# Side-chain substitutions in a minibinder against a bacterial kinase A inhibitor

The site on the bacterial kinase A inhibitor poses a mixed chemical problem. Its strands present aliphatic and aromatic side chains close to charged ones, while its loops add arginines, further aromatic rings and glycine-rich backbone. A binder has to cover nonpolar surface without stranding the nearby polar groups away from water.

Target sequence: MVLDLEPLGDRAFLARFPTEDAARAWAATVRNRAFQGVDDVVLAYRSTAVFTDPERCDLDSLERALRTLEPRIHDAEAGARHVVPVLYDGPDLAHVASTLSLSRDEVIDRHAGRDYHVFAVGFLPAFPYAGYLPRELSGLARRAEPRLEVAAGSVAIAGRQTGIYPSKSPGGWHLLGRTPLRIADPEAGRFPIRAGDAIRFQPIDRHEYEARLHERL

Starting 90-residue minibinder: MTSRTARYRLANGSEVVVTLIGNVIAVFIDELDSVREAFEAADEVLRLLRDDPDFPEYRDAYLEDYPVIAFRQHGGKTYLLIERLDDDDL

Predicted starting complex, target first:
């Protein structure tokens, strides 16, 4: 059920929910109804934003329809599942292991040992925010001094979440490893990982990393 | 449910309207021309929130915990959605 629906500026709405499942189901229902003038529906965690073109719809009528829209569970589609190969040679792996009183291999096994739900994809730079980490890996604050430059493909953790840096950017998450895959191509408008998808990390060796370098996800 | 609004003027002279709804910060600006400017605007808004005594709950609002999750431009207007990571207890 929608906790609230709030206007954002003059052409968007934000719907909030008690759970990610509810937000995802509602987002899918809005997409399936194909309301005239709805340009985009953006799911993030427990909220869904609806962006509109006011030249193509009556915003008051749309707002009323959205407030009364019941999420239909059958409208929600299962997200895609992405298997992401990782060479666990990240510069922070040893520090993460030491801080958590785990061996390097225990960190890898726990990180790679579950599917992660993608709660949001940051538009800049298309970073997938996924979780939740096993309890034993959870709770590490970001680095006190973030790196000025984190390499594309870096696989990282912070708090209860894990993610993949899709491009070179600054960042303070702890780097466990790197994937050879290209997980996004903004120039081509290609973003295969979407909110609601799942990510599973697969440990690989350096030979496989090099063989698959720049493979598209 | 309560939304709250703040209004700021950025260093570049742009006026911004900030709507705070739960874990979401929605930023509305008329004048941005690029993705870089959007990122800079988000960062400046978070800094202004950190310093605003009317919003003490945002004293630790830094971009790494408040990623920009959407950037939309339409009709000469820019919308930025920022999501606070620390409120997920799932």
């Amino acid at each position: 059920m929608v906790l609230d629906l709030e206007p954002l500026g003059d052409r968007a709405f934000l719907a909030r929910f008690p759970t990610e499942d509810a937000a995802r189901a509602w987002a899918a229902t809005v997409r399936n109804r194909a309301f005239q003038g709805v340009d985009d529906v953006v799911l993030a965690y427990r909220s869904t934003a609806v962006f509109t073109d006011p030249e193509r719809c009556d915003l008051d009528s749309l707002e009323r329809a959205l407030r009364t829209l019941e999420p239909r569970i059958h409208d929600a589609e299962a997200g895609a599942r992405h298997v992401v190969p990782v060479l666990y040679d990240g510069p922070d792996l040893a520090h993460v292991a030491s801080t958590l009183s785990l061996s390097r291999d225990e960190v890898i096994d726990r990180h790679a040992g579950r599917d992660y739900h993608v709660f949001a994809v940051g538009f800049l730079p298309a970073f997938p925010y996924a979780g939740y980490l096993p309890r034993e890996l959870s709770g590490l604050a970001r680095r006190a001094e973030p790196r000025l430059e984190v390499a594309a493909g870096s696989v990282a953790i912070a708090g209860r979440q894990t993610g993949i840096y899709p491009s070179k950017s600054p960042g303070g998450w702890h780097l466990l490893g790197r994937t050879p895959l290209r997980i996004a191509d903004p120039e081509a408008g290609r973003f295969p990982i979407r909110a609601g998808d799942a990510i599973r990390f697969q440990p690989i060796d350096r030979h496989e990393y090099e063989a698959r370098l720049h493979e598209r996800l | 449910m309560t939304s709250r609004t703040a209004r700021y003027r950025l260093a570049n002279g742009s006026e911004v309207v900030v709507t705070l709804i739960g874990n979401v910060i929605a930023v509305f600006i008329d004048e941005l021309d690029s993705v870089r400017e959007a990122f800079e605007a988000a960062d400046e808004v978070l800094r202004l929130l950190r310093d605003d005594p009317d919003f003490p709950e945002y004293r630790d609002a830094y971009l790494e915990d408040y990623p920009v999750i959407a950037f939309r431009q339409h009709g000469g207007k820019t919308y930025l959605l920022i999501e606070r990571l620390d409120d997920d207890d799932l």

Every binding outcome below came from a computed assessment of the interface, and the structures were likewise predicted, not measured. Each design was made from, and compared with, the current lead, initially the starting minibinder. Substitutions always refer to the binder.

## 1. R72->K

The predicted verdict on R72->K was essentially unchanged binding. In strand 4, the arginine had rested against target F51. Lysine kept that contact and added a salt bridge to target D40, while binder D89 lost its backbone hydrogen bond to target R160. Either long, basic side chain appeared to suit this spot, where an aromatic ring lies near acidic residues. The starting design remained the current lead.

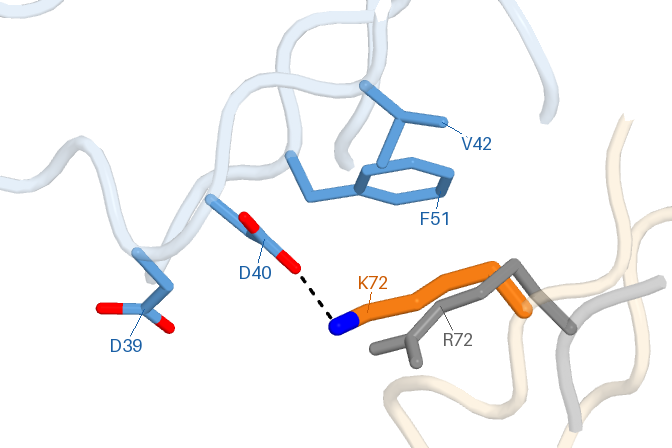
R72->K beside target D39, D40, V42 and F51, with the old side chain in gray, the new one in orange and target residues in blue. Each close-up shows one of several predicted models, with close polar atoms joined by dashes; some don't hold up in repeat predictions, and the text doesn't count them.

## 2. G22->D, Y79->R, L81->D

Together, G22->D, Y79->R and L81->D sharply lowered predicted affinity. In strand 5, binder Y79 had hydrogen-bonded to target D10 and lain against target R11 and F51, and binder L81 had also met that phenylalanine. Loop residue G22 had only grazed target R16. The variant could not be placed reliably and was dropped. Putting charges against an aromatic surface was a plausible cause, although no substitution was tested alone.

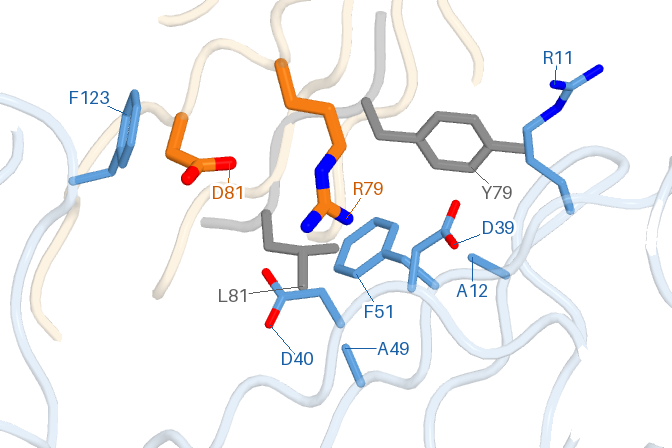
Y79->R and L81->D, overlaid on the earlier pose, near target R11, D40, A49 and F51.

## 3. K77->R

With K77->R, the binder was expected to bind about equally well. Neither side chain at this strand 5 position made a stable target contact, and the charge was conserved. A few contacts lapsed elsewhere, including that of binder I69 with target A44, at no evident cost. The current lead was kept.

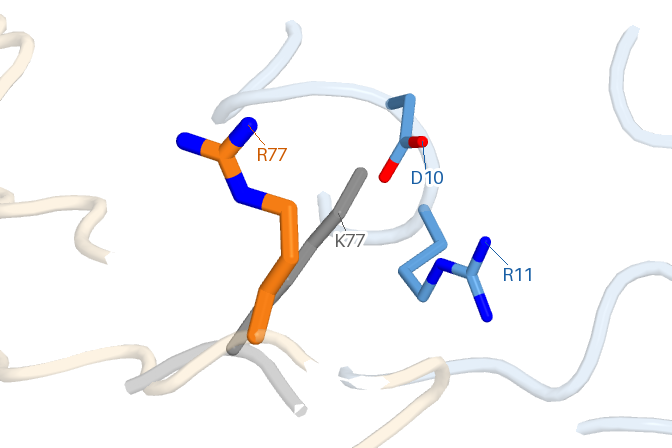
K77->R near target D10 and R11.

## 4. E64->R, R72->P, L90->D

For E64->R, R72->P and L90->D, the computed verdict was reduced binding. Binder loop residue E64 had hydrogen-bonded to the backbone of target G172, whereas arginine merely brushed target R142. The terminal leucine had contacted target Y132 and formed a backbone hydrogen bond to target R160; aspartate did neither. Proline still met target F51, but its lack of an amide hydrogen may have disturbed strand 4. Any of these changes could have contributed, and none was retained.

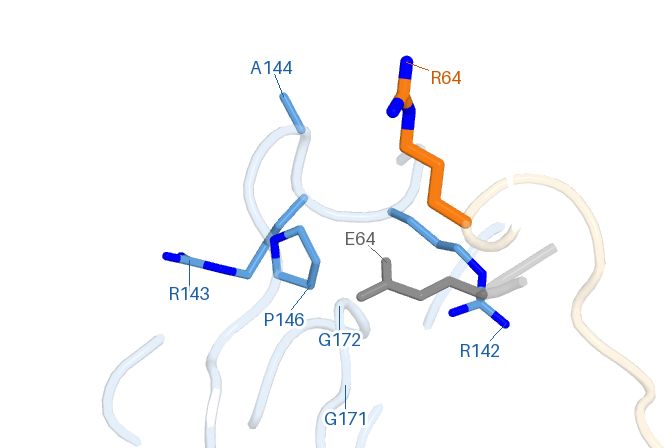
E64->R near target R142, P146, G171 and G172.

## 5. M1->I, F71->V, L81->K, L90->F

Combining M1->I, F71->V, L81->K and L90->F lowered modelled affinity greatly. Binder M1 had been peripheral, but F71, L81 and L90 had lain against target F123, F51 and Y132, respectively. No dependable complex emerged, so the new contacts were unknown. The smaller valine and the charged lysine may have weakened packing on these aromatic residues. The set was discarded.

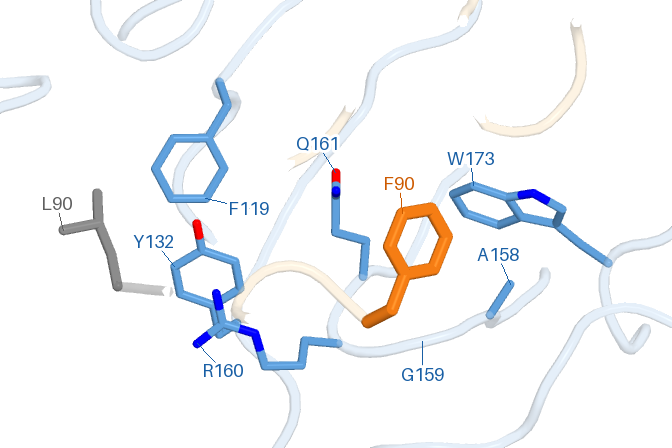
L90->F, overlaid on the earlier pose, near target Y132, A158, R160 and W173.

## 6. N23->Y, D65->W, L81->V, L85->S

Once N23->Y, D65->W, L81->V and L85->S were made, the binder was predicted to bind far worse. Binder N23 had lacked a steady partner, D65 had paired with target R142, L81 had contacted target F51, and L85 had covered target Y45 and Y129. The variant's position on the target was uncertain. Shrinking both leucines may have removed useful nonpolar surface, but this could not be separated from the addition of bulky rings to the loops. The current lead stood.

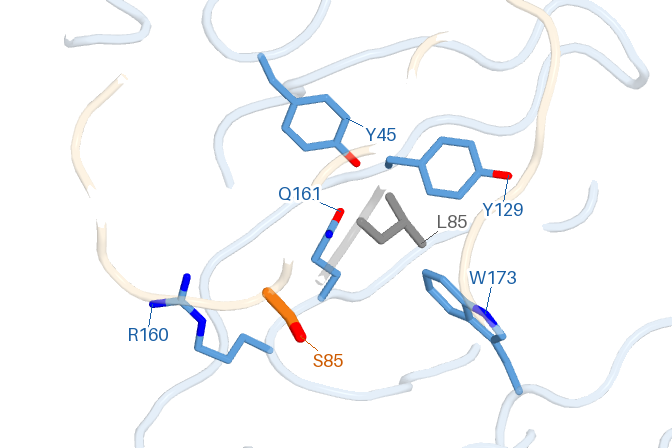
L85->S, overlaid on the earlier pose, near target Y45, Y129 and R160.

## 7. T19->D, E64->Y, R72->Q, Y79->D

The predicted verdict on T19->D, E64->Y, R72->Q and Y79->D was greatly reduced binding. Binder T19, in strand 2, had made no lasting contact, but the others had engaged target G172, F51 and the D10 region, respectively. No trustworthy binding geometry was found. Aspartate at position 79 removed a ring and may have brought a like charge toward target D10, although its share of the loss was unknown. These substitutions were set aside.

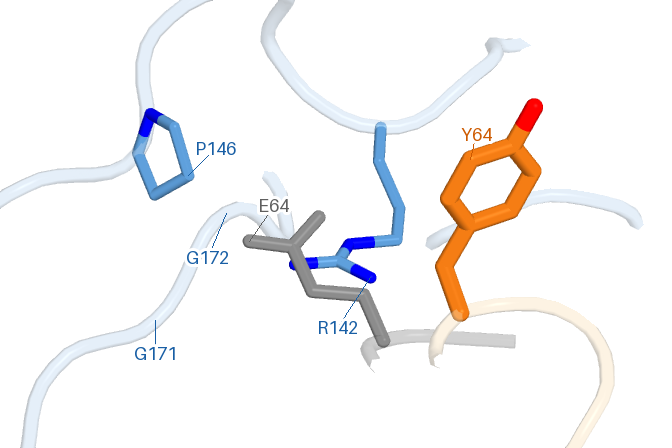
E64->Y near target R142, P146, G171 and G172.

## 8. T2->K, D65->N, D89->T

Jointly, T2->K, D65->N and D89->T raised computed affinity. All lay in loops, and the local contacts did not explain the gain. Position 2 stayed clear of the target, N65 traded the salt bridge with target R142 for simple packing, and T89 gave up a backbone hydrogen bond to target R160 and only skimmed target Y132. Elsewhere, binder E83 gained hydrogen bonds to the backbone of target Y45 and R46, which may have helped. This design became the current lead.

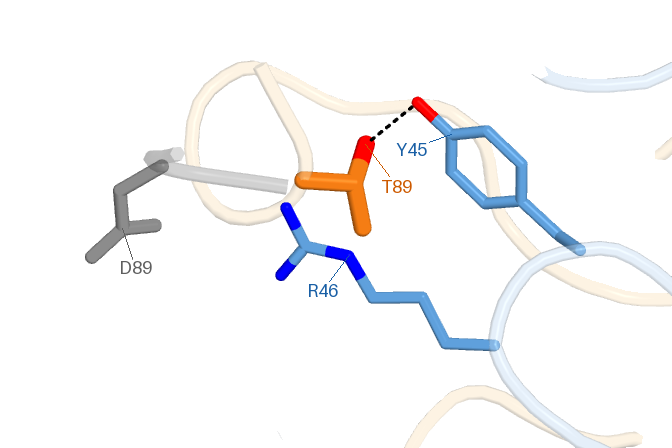
D89->T, with the old binder overlaid on the new pose and target Y45 and R46 drawn.

## 9. A26->L, N65->D, F71->R

With A26->L, N65->D and F71->R, the binder was expected to bind about as well as before. In strand 3, leucine kept the alanine's contact with target L8 and also reached target F51, although binder F28 lost touch with target L8 and G9. Aspartate restored the salt bridge to target R142, and arginine took over the packing on target F123. Gains and losses may have cancelled, and the substitutions were not adopted.

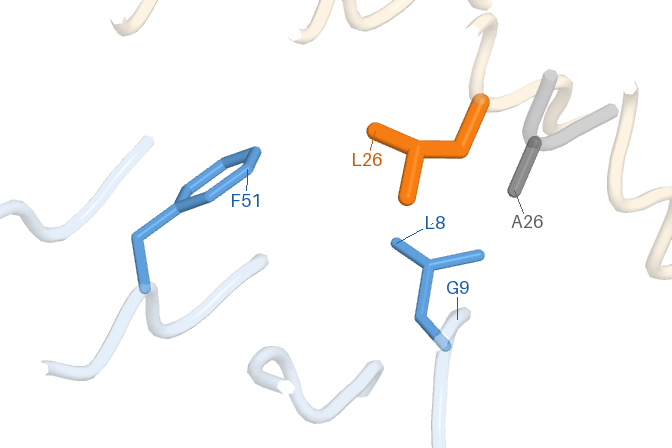
A26->L near target L8, G9 and F51.

## 10. I69->W

The computed verdict on I69->W was improved binding. The strand 4 isoleucine had contacted only target A44, whereas tryptophan spread across target L14, V42, A44, S47 and A49. These mostly small or aliphatic strand residues apparently left room for a broad indole ring to bury more surface. The gain came even though binder E83 lost its recently acquired hydrogen bonds. As the only substitution, W69 could be credited directly, and it entered the current lead.

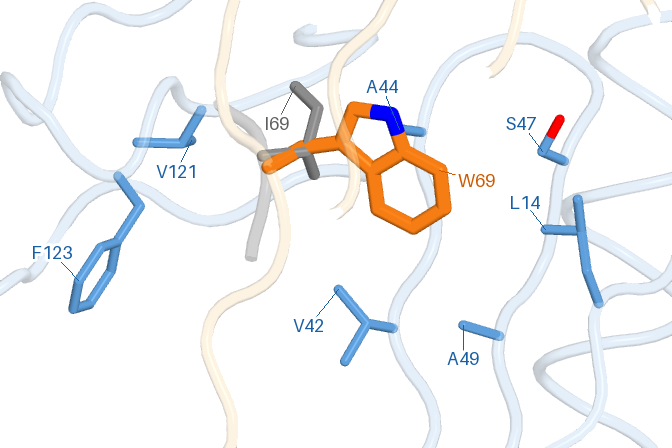
I69->W among target L14, V42, A44, S47 and A49.

## 11. N23->L, F71->M, L81->V

Introducing N23->L, F71->M and L81->V lowered predicted affinity sharply. The contacts offered little explanation: position 23 still lacked a stable partner, methionine still met target F123, and valine touched target F51 as well as the leucine's partner, target L8. Valine at position 81 had also featured in design 6, suggesting that it packed less snugly, but it was never tested alone. The current lead was unchanged.

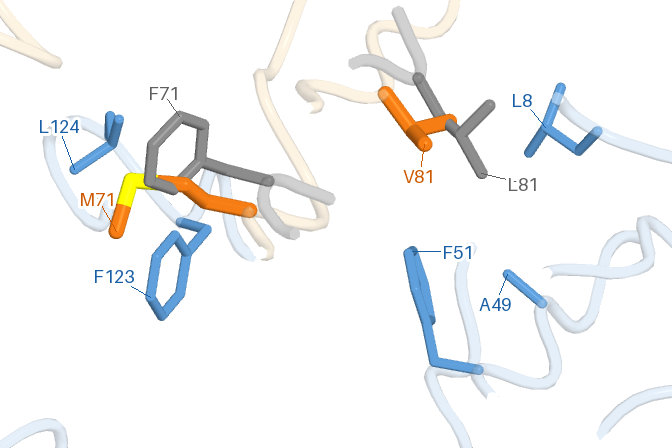
L81->V and F71->M near target L8, A49, F51 and F123.

## 12. H74->Y

After H74->Y, the binder was modelled as binding about equally well. The larger ring in strand 4 kept the contact with target R11 and extended to target F51. Binder Y79 gained a hydrogen bond to the backbone of target D10, while binder E64 lost contact with target P146. Either ring seemed adequate here, and histidine was retained.

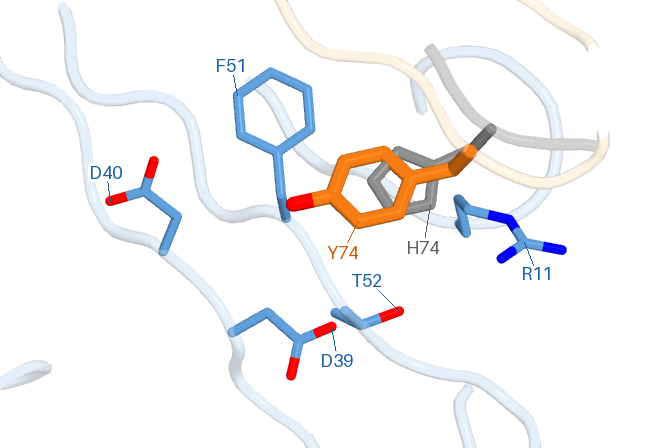
H74->Y near target R11, D39, F51 and T52.

## 13. F28->I, Y62->D, N65->R, L81->F

For F28->I, Y62->D, N65->R and L81->F, the predicted verdict was greatly improved binding. Binder L81 had contacted only target L8, but phenylalanine also reached target L14, A49 and F51, adjoining the surface covered by binder W69. In strand 3, isoleucine preserved the contact with target L8, and loop position 62 remained unengaged.

Despite the nearby like charge, binder R65 packed against target R142 and formed a backbone hydrogen bond with it. Binder D87 gained a salt bridge to that same arginine, perhaps offsetting the repulsion. Fuller packing by F81 was an attractive explanation, though not an isolated one. All four substitutions passed into the current lead.

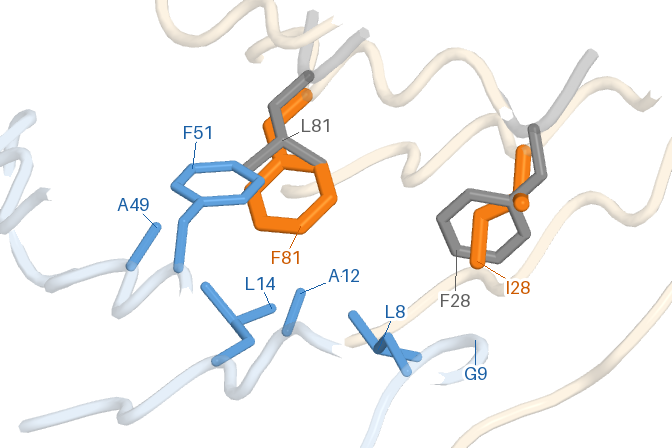
L81->F and F28->I near target L8, L14, A49 and F51.

## 14. S3->T, E64->Q, R65->I, P67->A

Together, the loop substitutions S3->T, E64->Q, R65->I and P67->A lowered computed affinity. Most contacts survived: T3 still hydrogen-bonded to target E6, Q64 to the backbone of target G172, and A67 still met target Y129. The backbone hydrogen bond to target R142 was now made by position 64 instead of 65. Lost proline rigidity, or the lapse of the bond between binder Y79 and the backbone of target D10, may have mattered, but the cause was unclear. The design was not pursued.

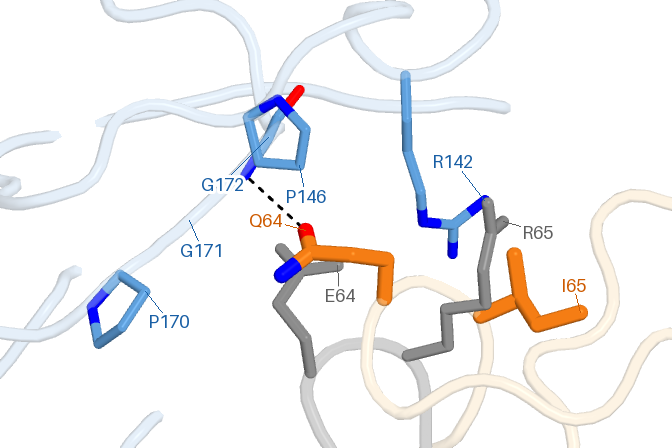
E64->Q and R65->I near target R142, P146, G171 and G172.

## 15. E64->D, V68->L, D88->N

With E64->D, V68->L and D88->N, the binder was expected to bind worse. Binder L68 preserved the main-chain hydrogen bond with target F123, and position 88 had no steady contact in either form. The clearest change was at position 64, where aspartate no longer bonded to target G172, probably because it was a methylene group shorter. That loss may have contributed, and the current lead was kept.

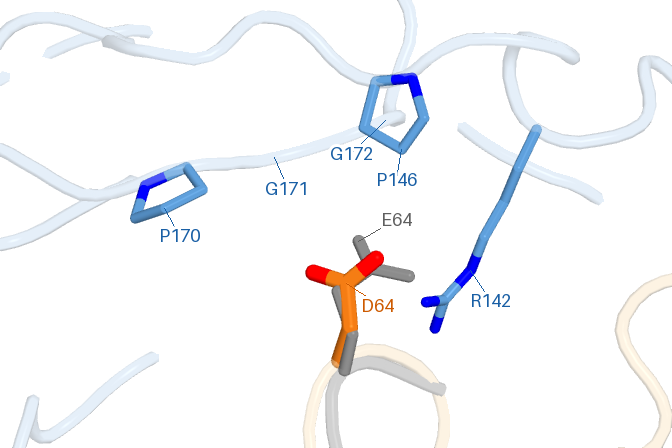
E64->D near target R142, P170, G171 and G172.

## 16. I28->E

The modelled verdict on I28->E was greatly reduced binding. Isoleucine had packed against target L8, whereas glutamate made only glancing contact with target L8 and G9. Binder Y79 also lost its hydrogen bonds to target D10. Since phenylalanine and isoleucine had both served here, this lone substitution suggested that the position needed a nonpolar side chain, a carboxylate being costly to strip of water beside a leucine. Isoleucine was retained.

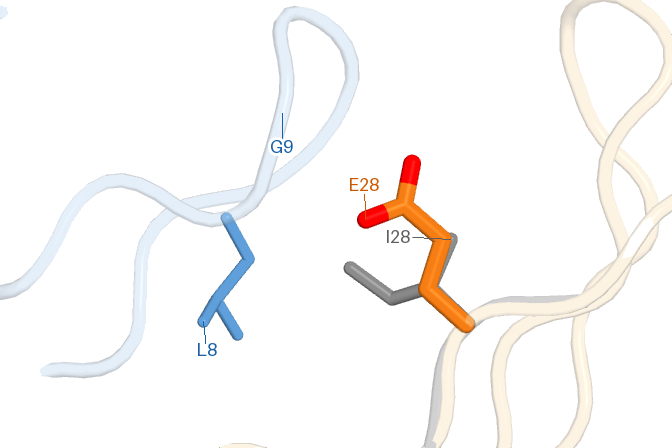
I28->E near target L8 and G9.

## 17. G22->K, A70->L, K77->L, D87->S

In combination, G22->K, A70->L, K77->L and D87->S lowered predicted affinity substantially. Binder A70, in strand 4, had fitted against target V42 and F51, but leucine made no stable contact, and neighbouring W69 lost touch with target V42 and A49. The extra bulk may have displaced the strand. Serine also gave up the salt bridge to target R142, K22 brought a positive charge against target R16, and position 77 lost its slight contact with target D10. These effects could not be separated, and none of the substitutions was kept.

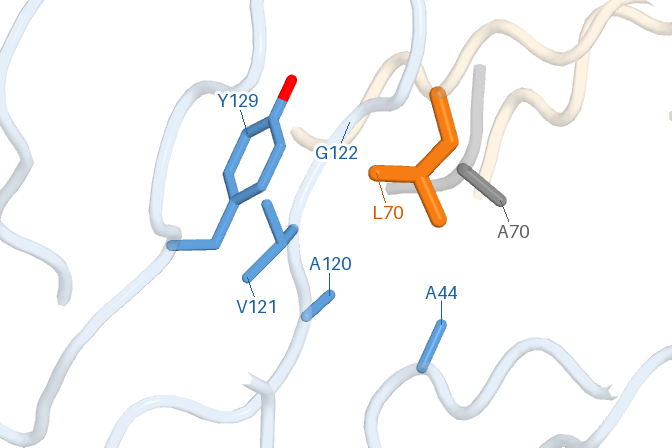
A70->L, with the old binder overlaid on the new pose, near target A44, V121, G122 and Y129.

## The final design and the preferences of the site

Design 13 was the best overall. It had a confidently modelled interface and was predicted to bind far better than the starting minibinder, carrying T2->K, F28->I, Y62->D, D65->R (by way of asparagine), I69->W, L81->F and D89->T.

Final sequence: MKSRTARYRLANGSEVVVTLIGNVIAVIIDELDSVREAFEAADEVLRLLRDDPDFPEYRDADLERYPVWAFRQHGGKTYLFIERLDDDTL

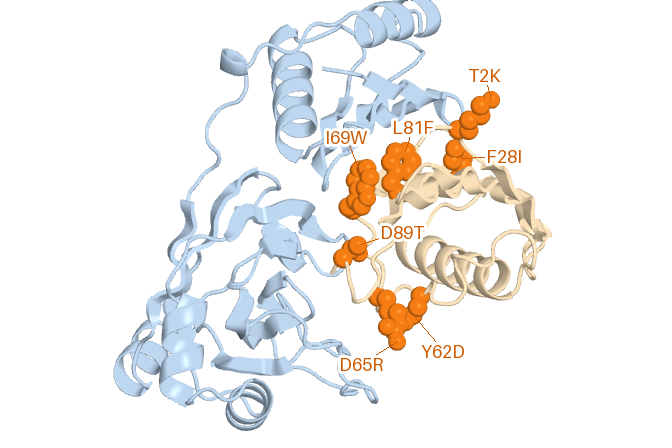
The whole final complex, with the target in pale blue, the binder in pale orange and side chains that differ from the start as orange spheres.

The predictions chiefly favored broad nonpolar coverage of the target's strands, from L8 and L14 across V42, A44 and A49 to F51. Single substitutions gave the firmest support, favoring tryptophan over isoleucine at binder position 69 and a nonpolar residue over glutamate at 28. Combined substitutions pointed, less certainly, to phenylalanine at 81, a small residue at 70, and tyrosine at 79, which paired aromatic packing with hydrogen bonds to target D10.

Around this core, the favored binder used E64 to reach the backbone of target G172, V68 to pair with the backbone of target F123, D87 to complement target R142, and L90 to rest against target A158 and W173. Conservative exchanges at binder positions 72, 74 and 77 made little predicted difference, and a salt bridge from position 65 was dispensable. The results argued against charged side chains at binder positions 28, 79 and 81 and, more tentatively, against shortening 64 or 81 or enlarging 70.